Target, the DUF2551 domain-containing protein from Archaeoglobi: MREVVERLKAYLARDRTGLRRELLLIFLQGGKYSSSEIHDLLKSKGYDVNQKGVSAMIGIIGSRLGIIKSEGGDKRKYYLKKEYVELVREIVEANL

Starting nanobody, numbered sequentially along the chain: EVQLVESGGGLVQAGGSLRLSCVASGITIRNILMAWYRQPPGNERDWVATIIKGVIVYADSVKGRFTVSRDNAKNTLYLQMNSLEPEDTATYYCWDEKNRIWGQGTLVTVSS

This is the structural model for those sequences.
């Protein structure tokens, strides 16, 4: 837990546009999202991000932070691991 | 000051339909992220759908049966629920991301 907290804080500290925070806020809603759905949601929130950029961010959150899971075959859905939801919420909301 | 009031819940037989409303006051919902959640009896609150502007994302369990819409003139969010199943029994809440507030909820009971 301590290492995840430090990595998550470092991840958000470099978030100059708020894009990383908004991505985590989407996951905090508790849904399971494909990368294309996340892309559409972020664009509707006013962020200029392409599909490849969204996929790259999801990959970093999965490999570097280890806080998301995926399920499905061809159309992967992503969501927060249940054990990290409250931790992520606390850290994200503290930066609001 | 900011309030969300859900209505339209009730008892309905399986296969039936209901339309829920969420009337917002103290905030304009036109361009903010809104969501529907539901809490089955004795269980945690589950995400149902998210809407922001023209983008709507549904939980897989309701896709094709539920439709979210918004009437900006009435500042109201709707959830049209068709082909209801007993597992849809829950208290339904709307949620406002901007202020992080919930409505009081409206109970939907689907009998078999």
């Amino acid at each position: 837990m301590r290492e995840v907290v430090e990595r998550l804080k470092a991840y958000l500290a470099r978030d100059r546009t708020g894009l990383r925070r908004e991505l985590l806020l989407i996951f905090l809603q508790g849904g399971k999202y494909s990368s294309s759905e996340i892309h559409d949601l972020l664009k509707s929130k006013g962020y200029d991000v392409n599909q490849k950029g969204v996929s790259a961010m999801i990959g970093i959150i999965g490999s570097r932070l280890g806080i998301i899971k995926s399920e499905g075959g061809d159309k992967r859905k992503y969501y927060l691991k249940k054990e990290y939801v409250e931790l992520v919420r606390e850290i994200v909301e503290a930066n609001l | 000051e900011v309030q969300l009031v859900e209505s339209g819940g009730g008892l309905v037989q399986a296969g039936g339909s209901l339309r829920l409303s969420c009337v917002a006051s103290g905030i304009t919902i036109r361009n903010i992220l809104m969501a529907w959640y539901r809490q089955p009896p004795g269980n945690e609150r589950d995400w149902v759908a998210t809407i922001i502007k023209g983008v709507i994302v549904y939980a897989d369990s309701v896709k094709g049966r539920f439709t979210v819409s918004r009437d900006n003139a009435k500042n109201t969010l709707y959830l049209q629920m068709n082909s209801l199943e007993p597992e849809d029994t829950a208290t339904y809440y709307c949620w406002d991301e901007k202020n992080r507030i919930w409505g009081q909820g409206t109970l939907v009971t689907v009998s078999s």

All structures and binding effects here were computed, and only experiment could confirm them.

## Trial 1: CDR1 and CDR2

With L33R and I52V, predicted affinity fell far below that of the template (the best design so far, here the starting nanobody). The binder's Leu33 had rested against target Gln29, and its Ile52 against Ser44 and Lys45. The variant had no reliable pose, so neither change could be singled out.

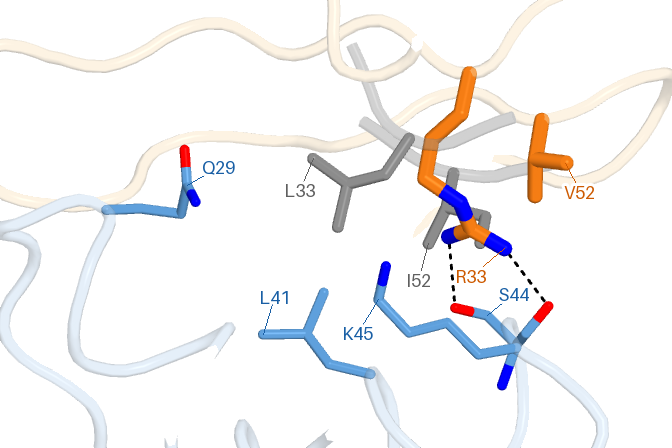
L33R and I52V, with old side chains gray, new ones orange, and target Gln29, Leu41, Ser44 and Lys45 blue. Throughout, dashed lines are the polar contacts of just the one model drawn; only those that persist from model to model count as bonds in the text.

## Trial 2: CDR3

E97Q and R100L were predicted to weaken binding greatly. The binder's Glu97 had formed a salt bridge with target Lys45, and its Arg100 another with Glu93. Gln97 made a hydrogen bond to Lys45 instead, while Leu100 only grazed Glu93. Losing both charge pairs probably outweighed the relief of taking a negative charge away from target Glu22.

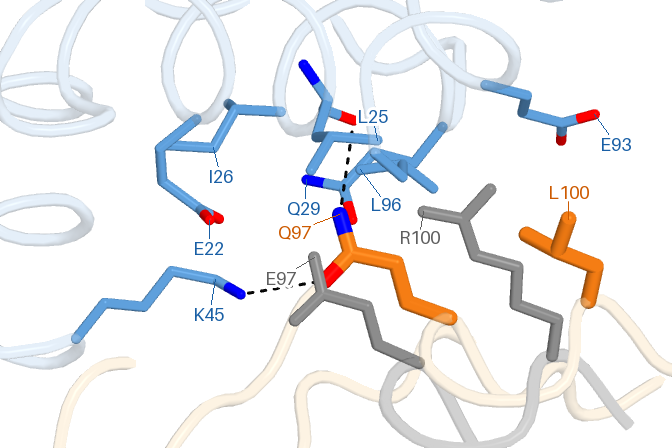
E97Q and R100L with target Glu22, Lys45 and Glu93.

## Trial 3: CDR2 and CDR3

The binder bearing V55L and E97Y was modelled to engage the target far less tightly than the template. Both side chains grew, replacing a valine that lay against target Asp40 and Leu41 and the glutamate paired with Lys45. No dependable pose emerged to explain the loss.

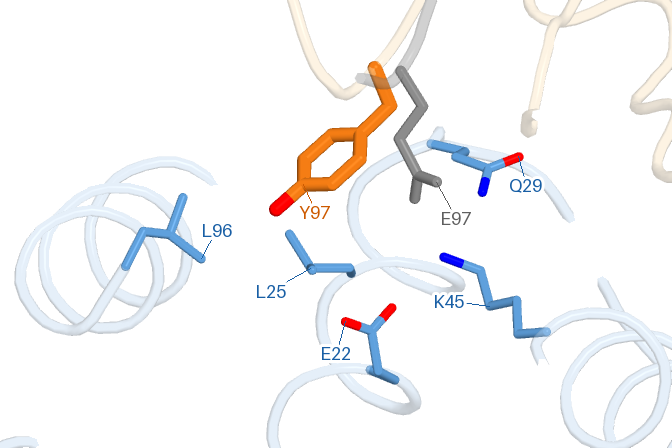
E97Y laid onto the template's pose, with target Glu22, Leu25, Gln29 and Lys45.

## Trial 4: CDR1 and CDR2

L33Y with K53S brought a steep decline in predicted affinity. The binder's new tyrosine reached beyond target Gln29 to Ile26 and Lys45 and hydrogen-bonded to Glu22. However, Ser53 lacked the bond Lys53 had made to the backbone of target Ser44, and binder Thr50 lost its bond to Gln29. The ring's wider reach apparently did not compensate.

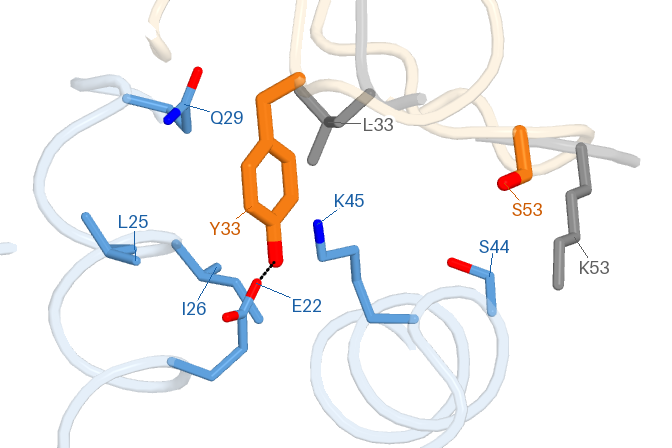
L33Y and K53S with target Glu22, Ile26, Gln29, Ser44 and Lys45.

## Trial 5: CDR2 and CDR3

T50V and R100I severely weakened computed binding, and the variant could not be placed with confidence. Valine resembles threonine in shape but lacks a hydroxyl to bond with target Gln29, and isoleucine cannot form arginine's salt bridge with Glu93. Either loss may have mattered.

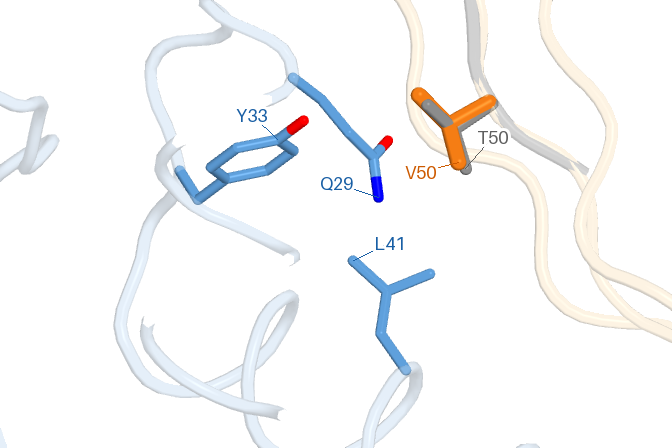
T50V laid onto the template's pose, with target Gln29, Tyr33 and Leu41.

## Trial 6: CDR1 and CDR2

Carrying L33E and V55L, the binder was predicted to hold the target less tightly than the template. Its Glu33 formed a salt bridge with target Lys45, but the pose shifted and position 55 left its place on Asp40 and Leu41. Binder Tyr37 and Thr50 both lost their hydrogen bonds to target Gln29, which seemed a high price for the new charge pair.

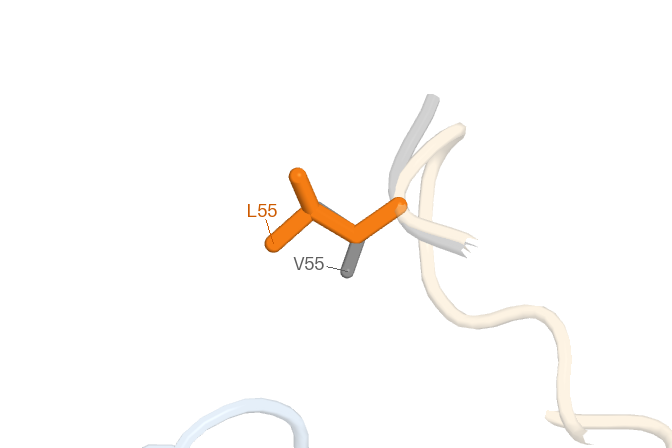
V55L with the template laid onto the new pose and no target residue near enough to draw.

## Trial 7: CDR2

Predicted affinity dropped sharply with V55S and V57F. The binder's two valines had covered target Tyr33, Glu37, Asp40 and Leu41. Serine offers less nonpolar surface and phenylalanine needs more room, but without a trustworthy pose these remained only possible causes.

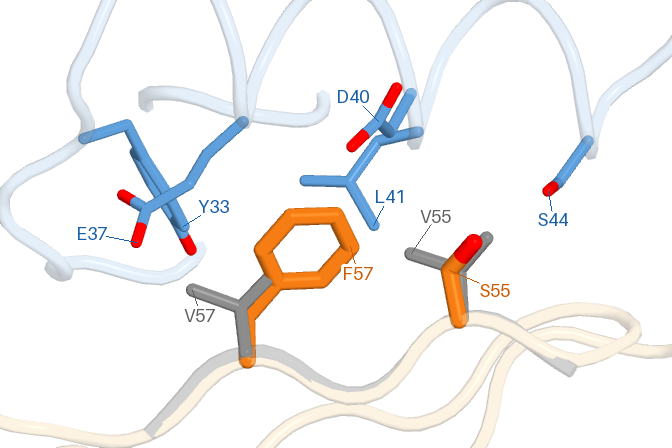
V55S and V57F laid onto the template's pose, with target Tyr33, Glu37, Asp40 and Leu41.

## Trial 8: CDR2

I52Y and V57N were expected to weaken binding greatly, and again no convincing pose was found. A bulky ring may not have fitted where the binder's Ile52 met target Ser44 and Lys45. Equally, a polar amide may have been a poor substitute for valine against target Tyr33 and Leu41.

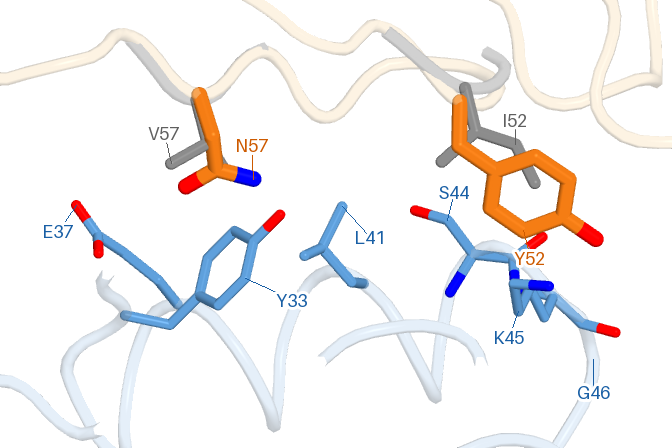
I52Y and V57N laid onto the template's pose, with target Tyr33, Leu41, Ser44 and Lys45.

## Trial 9: CDR1

The binder bearing R30E and L33Q was predicted to engage the target more tightly, and became the template. Where Leu33 had simply leaned on target Gln29, glutamine hydrogen-bonded to Gln29, Lys45 and the backbone of Leu25, and also lay against Ile26. Binder Thr50 gained a bond to target Tyr33, while Glu97 lost its salt bridge.

An amide can both donate and accept hydrogen bonds, which plausibly suited this polar pocket. Binder position 30 made no lasting contact with either side chain, though its charge reversal may have contributed.

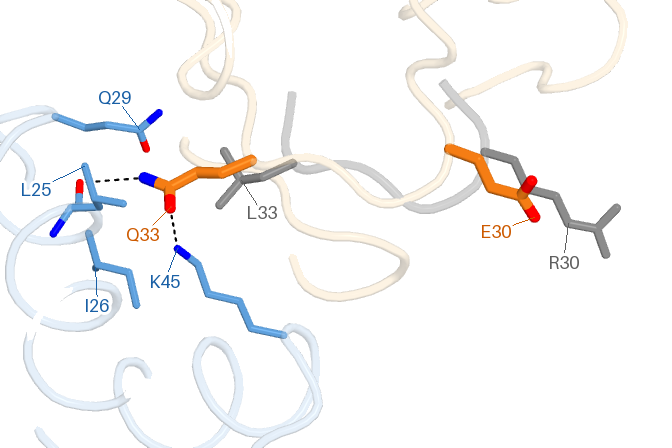
L33Q and R30E with target Leu25, Ile26, Gln29 and Lys45.

## Trial 10: CDR1 and CDR2

A35V with T50S lowered predicted affinity relative to the new template. Binder position 35 only brushed target Gln29, before and after. Ser50 kept threonine's hydrogen bond to Gln29 but lost the bond to target Tyr33 and the packing against Tyr33 and Leu41, suggesting a role for the missing methyl group. Binder Gln33 also let go of the Leu25 backbone.

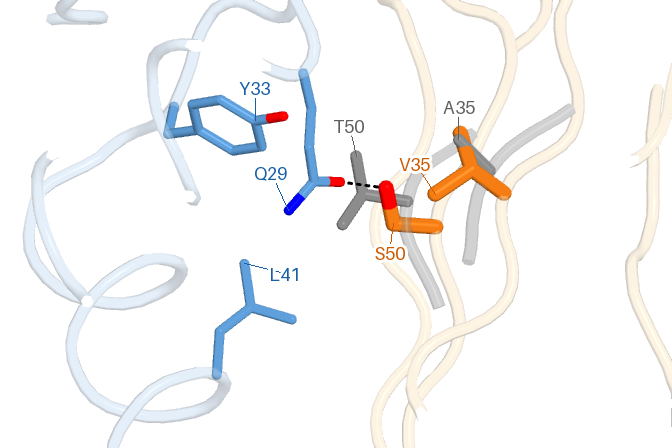
T50S and A35V with target Gln29, Tyr33 and Leu41.

## Trial 11: CDR2 and CDR3

K53N and E97Y had essentially no effect on computed binding, and the template stayed. The binder's Asn53 preserved the hydrogen bond to the backbone of target Ser44 but lost lysine's packing there. Tyr97 spread from target Leu25 onto Leu28 and Gln29. Gain and loss may have cancelled.

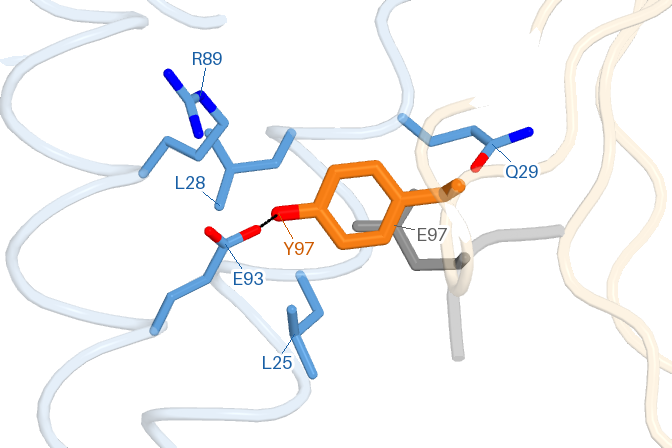
E97Y with target Leu25, Leu28 and Gln29.

## Trial 12: CDR1 and CDR3

With A35W and R100K, the binder was modelled to grip less tightly than the template. Its Trp35 reached target Leu41 and Lys45, but the pose moved and Gln33 lost its bonds to Leu25 and Gln29, perhaps because the indole was too bulky. Lys100, though still positive, kept neither arginine's salt bridge to target Glu93 nor its packing against Arg89.

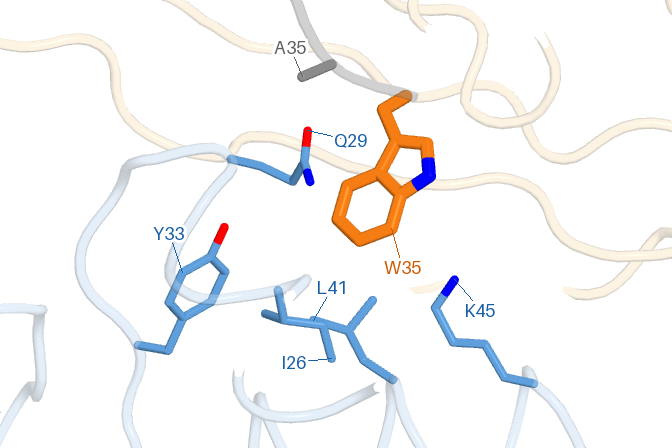
A35W with target Gln29, Leu41 and Lys45.

## Trial 13: CDR1 and CDR3

Q33L with E97D produced a large decline in predicted affinity. Leucine still touched target Gln29 and Lys45 but could not reproduce glutamine's side-chain hydrogen bonds. Binder Asp97 bonded to Gln29 and paired with Lys45, at the cost of sitting near the like-charged target Glu22. CDR2 also lost contacts with target Leu41 and Ser44.

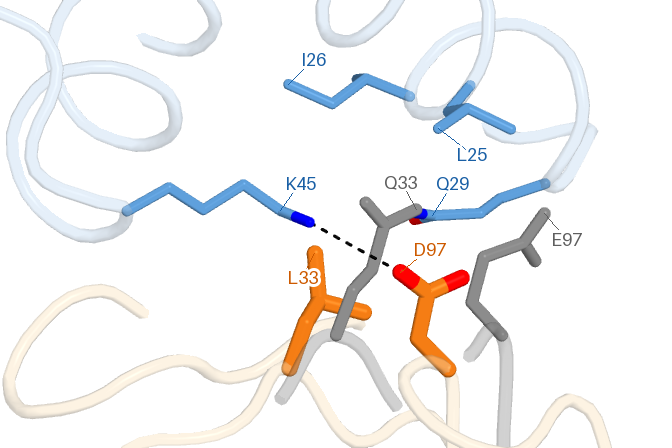
Q33L and E97D with target Leu25, Ile26, Gln29 and Lys45.

## Trial 14: CDR2 and CDR3

I52V and E97Y improved predicted binding, and both entered the template. The binder's Val52 kept isoleucine's contacts with target Leu41, Ser44 and Lys45. Glu97 had touched only target Leu25, whereas Tyr97 lay across Leu25, Leu28, Arg89 and Glu93, hydrogen-bonding to Glu93 and, through its backbone, to Gln29. Binder Trp95 also engaged Gln29.

A ring tipped with a hydroxyl seemed well matched to this partly greasy, partly charged surface. Yet both changes had appeared earlier without a gain, so their value probably depended on the surrounding residues.

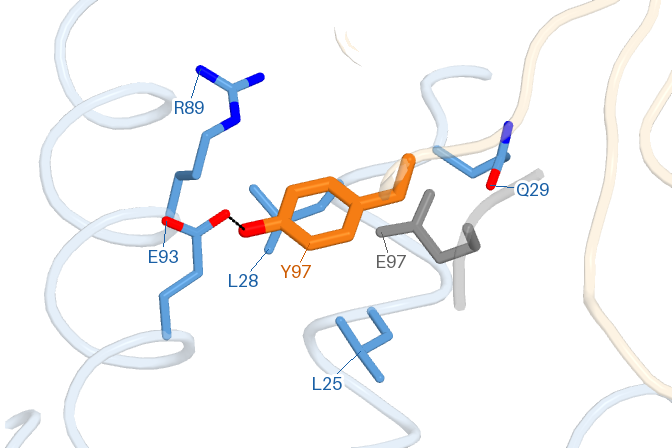
E97Y with target Leu25, Leu28, Gln29, Arg89 and Glu93.

## Trial 15: CDR2 and CDR3

The binder bearing V52I and Y97D was expected to engage the target less tightly than the template. Its Asp97 formed a salt bridge with target Arg89 but gave up tyrosine's contacts with Leu25 and Glu93, while Ile52 no longer pressed against Ser44. The charge pair apparently did not replace the lost packing.

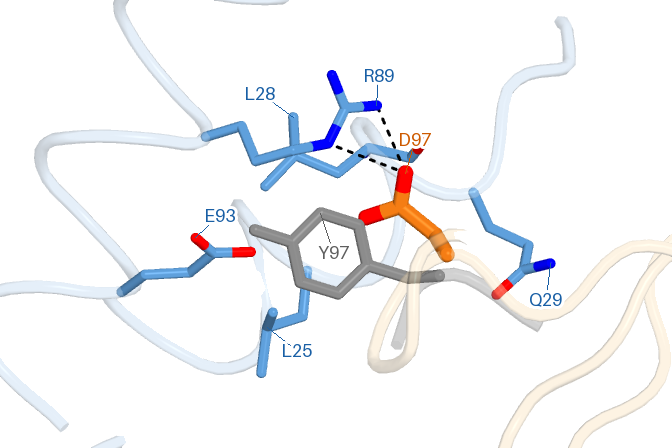
Y97D with target Leu25, Leu28, Arg89 and Glu93.

## Trial 16: CDR1 and CDR2

Predicted affinity fell far below the template's with Q33L and V52I. The binder's Leu33 sat against target Leu25, Ile26 and Gln29 and bonded to Gln29 through its backbone, but the hydrogen bonds to Leu25 and Lys45 were gone. Ile52 again lost the packing against target Ser44. Filling the pocket at position 33 seemed insufficient without the amide.

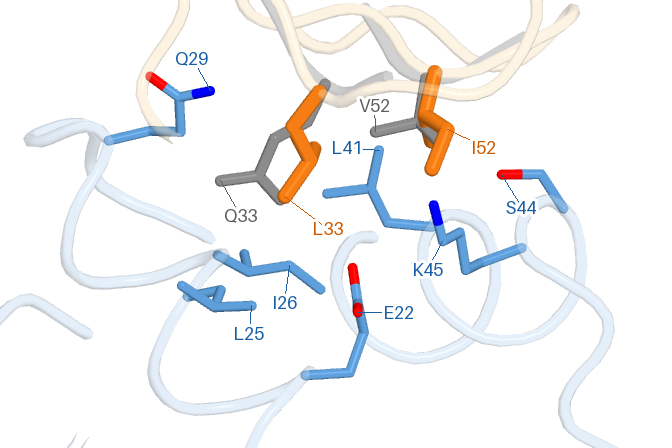
Q33L and V52I with target Leu25, Ile26, Gln29, Ser44 and Lys45.

## Trial 17: CDR2 and CDR3

V52T and Y97I weakened computed binding. The binder's Thr52 hydrogen-bonded to target Ser44 but no longer packed against it. Ile97 touched only Leu28 and Gln29, without tyrosine's reach to Arg89 and Glu93. A new salt bridge between binder Lys98 and target Glu22 evidently fell short of making up the difference.

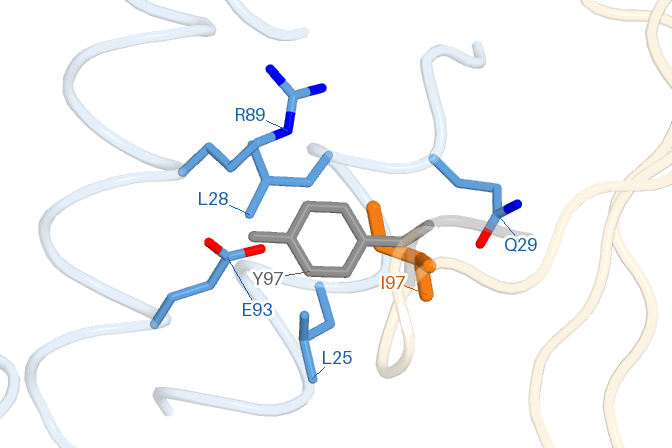
Y97I with target Leu28, Gln29, Arg89 and Glu93.

## Trial 18: CDR2 and CDR3

With G54E and W95N, the binder was predicted to hold the target more tightly, and it became the template. Neither new residue made a persistent contact, and Trp95's contacts with target Gln29 disappeared. Binder Tyr37 gained packing and a hydrogen bond to Gln29, and Gln33 settled against Ile26, while Tyr97 withdrew from Leu28, Arg89 and its bond to Glu93. Removing the indole may have given Tyr37 room, but the contacts did not clearly explain the gain.

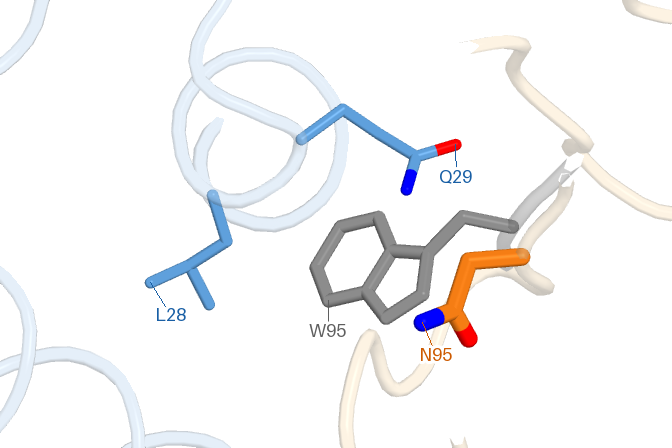
W95N with target Leu28 and Gln29.

## Trial 19: CDR1 and CDR3

Q33L with N99T reduced predicted affinity, and neither was kept. Leucine once more packed into the pocket without glutamine's hydrogen bonds to target Leu25 and Lys45. Binder Thr99 lost asparagine's faint contacts, and nearby Asp96 and Lys98 lost their backbone bonds to target Gln29 and Arg89. Every return to Leu33 had lowered predicted binding, although always alongside another change.

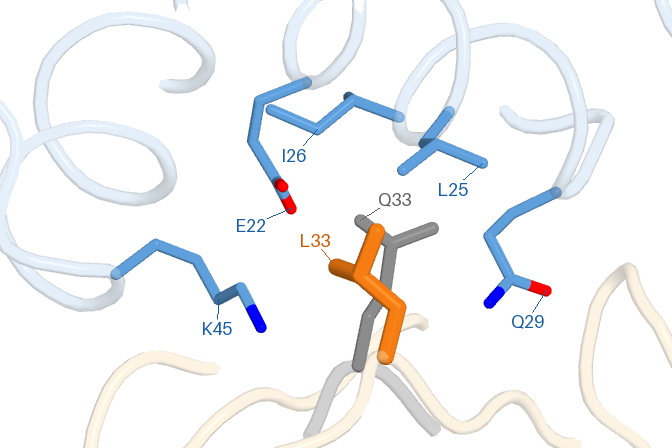
Q33L with target Leu25, Ile26, Gln29 and Lys45.

## What the target wants

The best design came from trial 18 and carried R30E, L33Q, I52V, G54E, W95N and E97Y. It had a confidently modelled interface and was predicted to bind far better than the starting nanobody.

Its sequence: EVQLVESGGGLVQAGGSLRLSCVASGITIENIQMAWYRQPPGNERDWVATIVKEVIVYADSVKGRFTVSRDNAKNTLYLQMNSLEPEDTATYYCNDYKNRIWGQGTLVTVSS

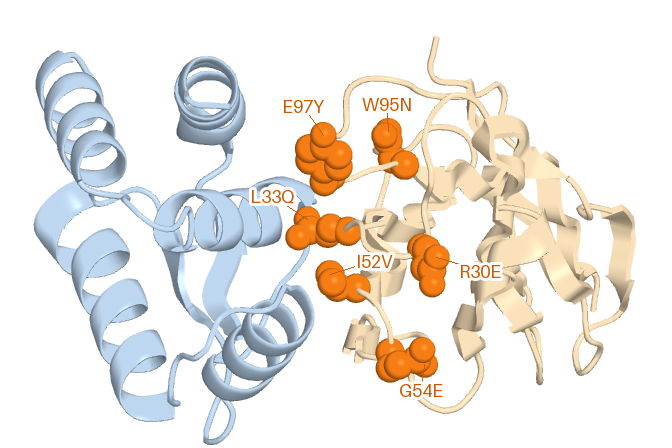
The final complex, with the target pale blue, the binder pale orange and the changed side chains as orange spheres.

The predictions favored a hydrogen-bonding network around target Gln29. Glutamine at binder position 33 linked Gln29, Lys45 and the Leu25 backbone, supported by a small Ala35, framework Tyr37 and the backbone of Asp96. Next door, binder Trp47 covered target Gly30, Gly31 and Tyr33, and Thr50 both packed against and bonded to that tyrosine.

Along the target helix from Glu37 to Lys45, they favored compact nonpolar side chains, with valines at binder positions 52, 55 and 57, and Lys53 bonding to the Ser44 backbone. In CDR3 they favored tyrosine at 97 against target Leu25, and arginine at 100 to pair with Glu90 and Glu93. Binder Glu44 and Asp60 added salt bridges to target Lys82 and Lys77, but were never varied.

Designs fared worse in the predictions when they put large rings at binder positions 33, 35, 52 or 57, restored Leu33, or replaced Thr50, Val55 or Arg100. New salt bridges did not rescue variants that lost hydrogen bonds or packing elsewhere. Because every trial paired two changes, these preferences for individual positions remained inferences.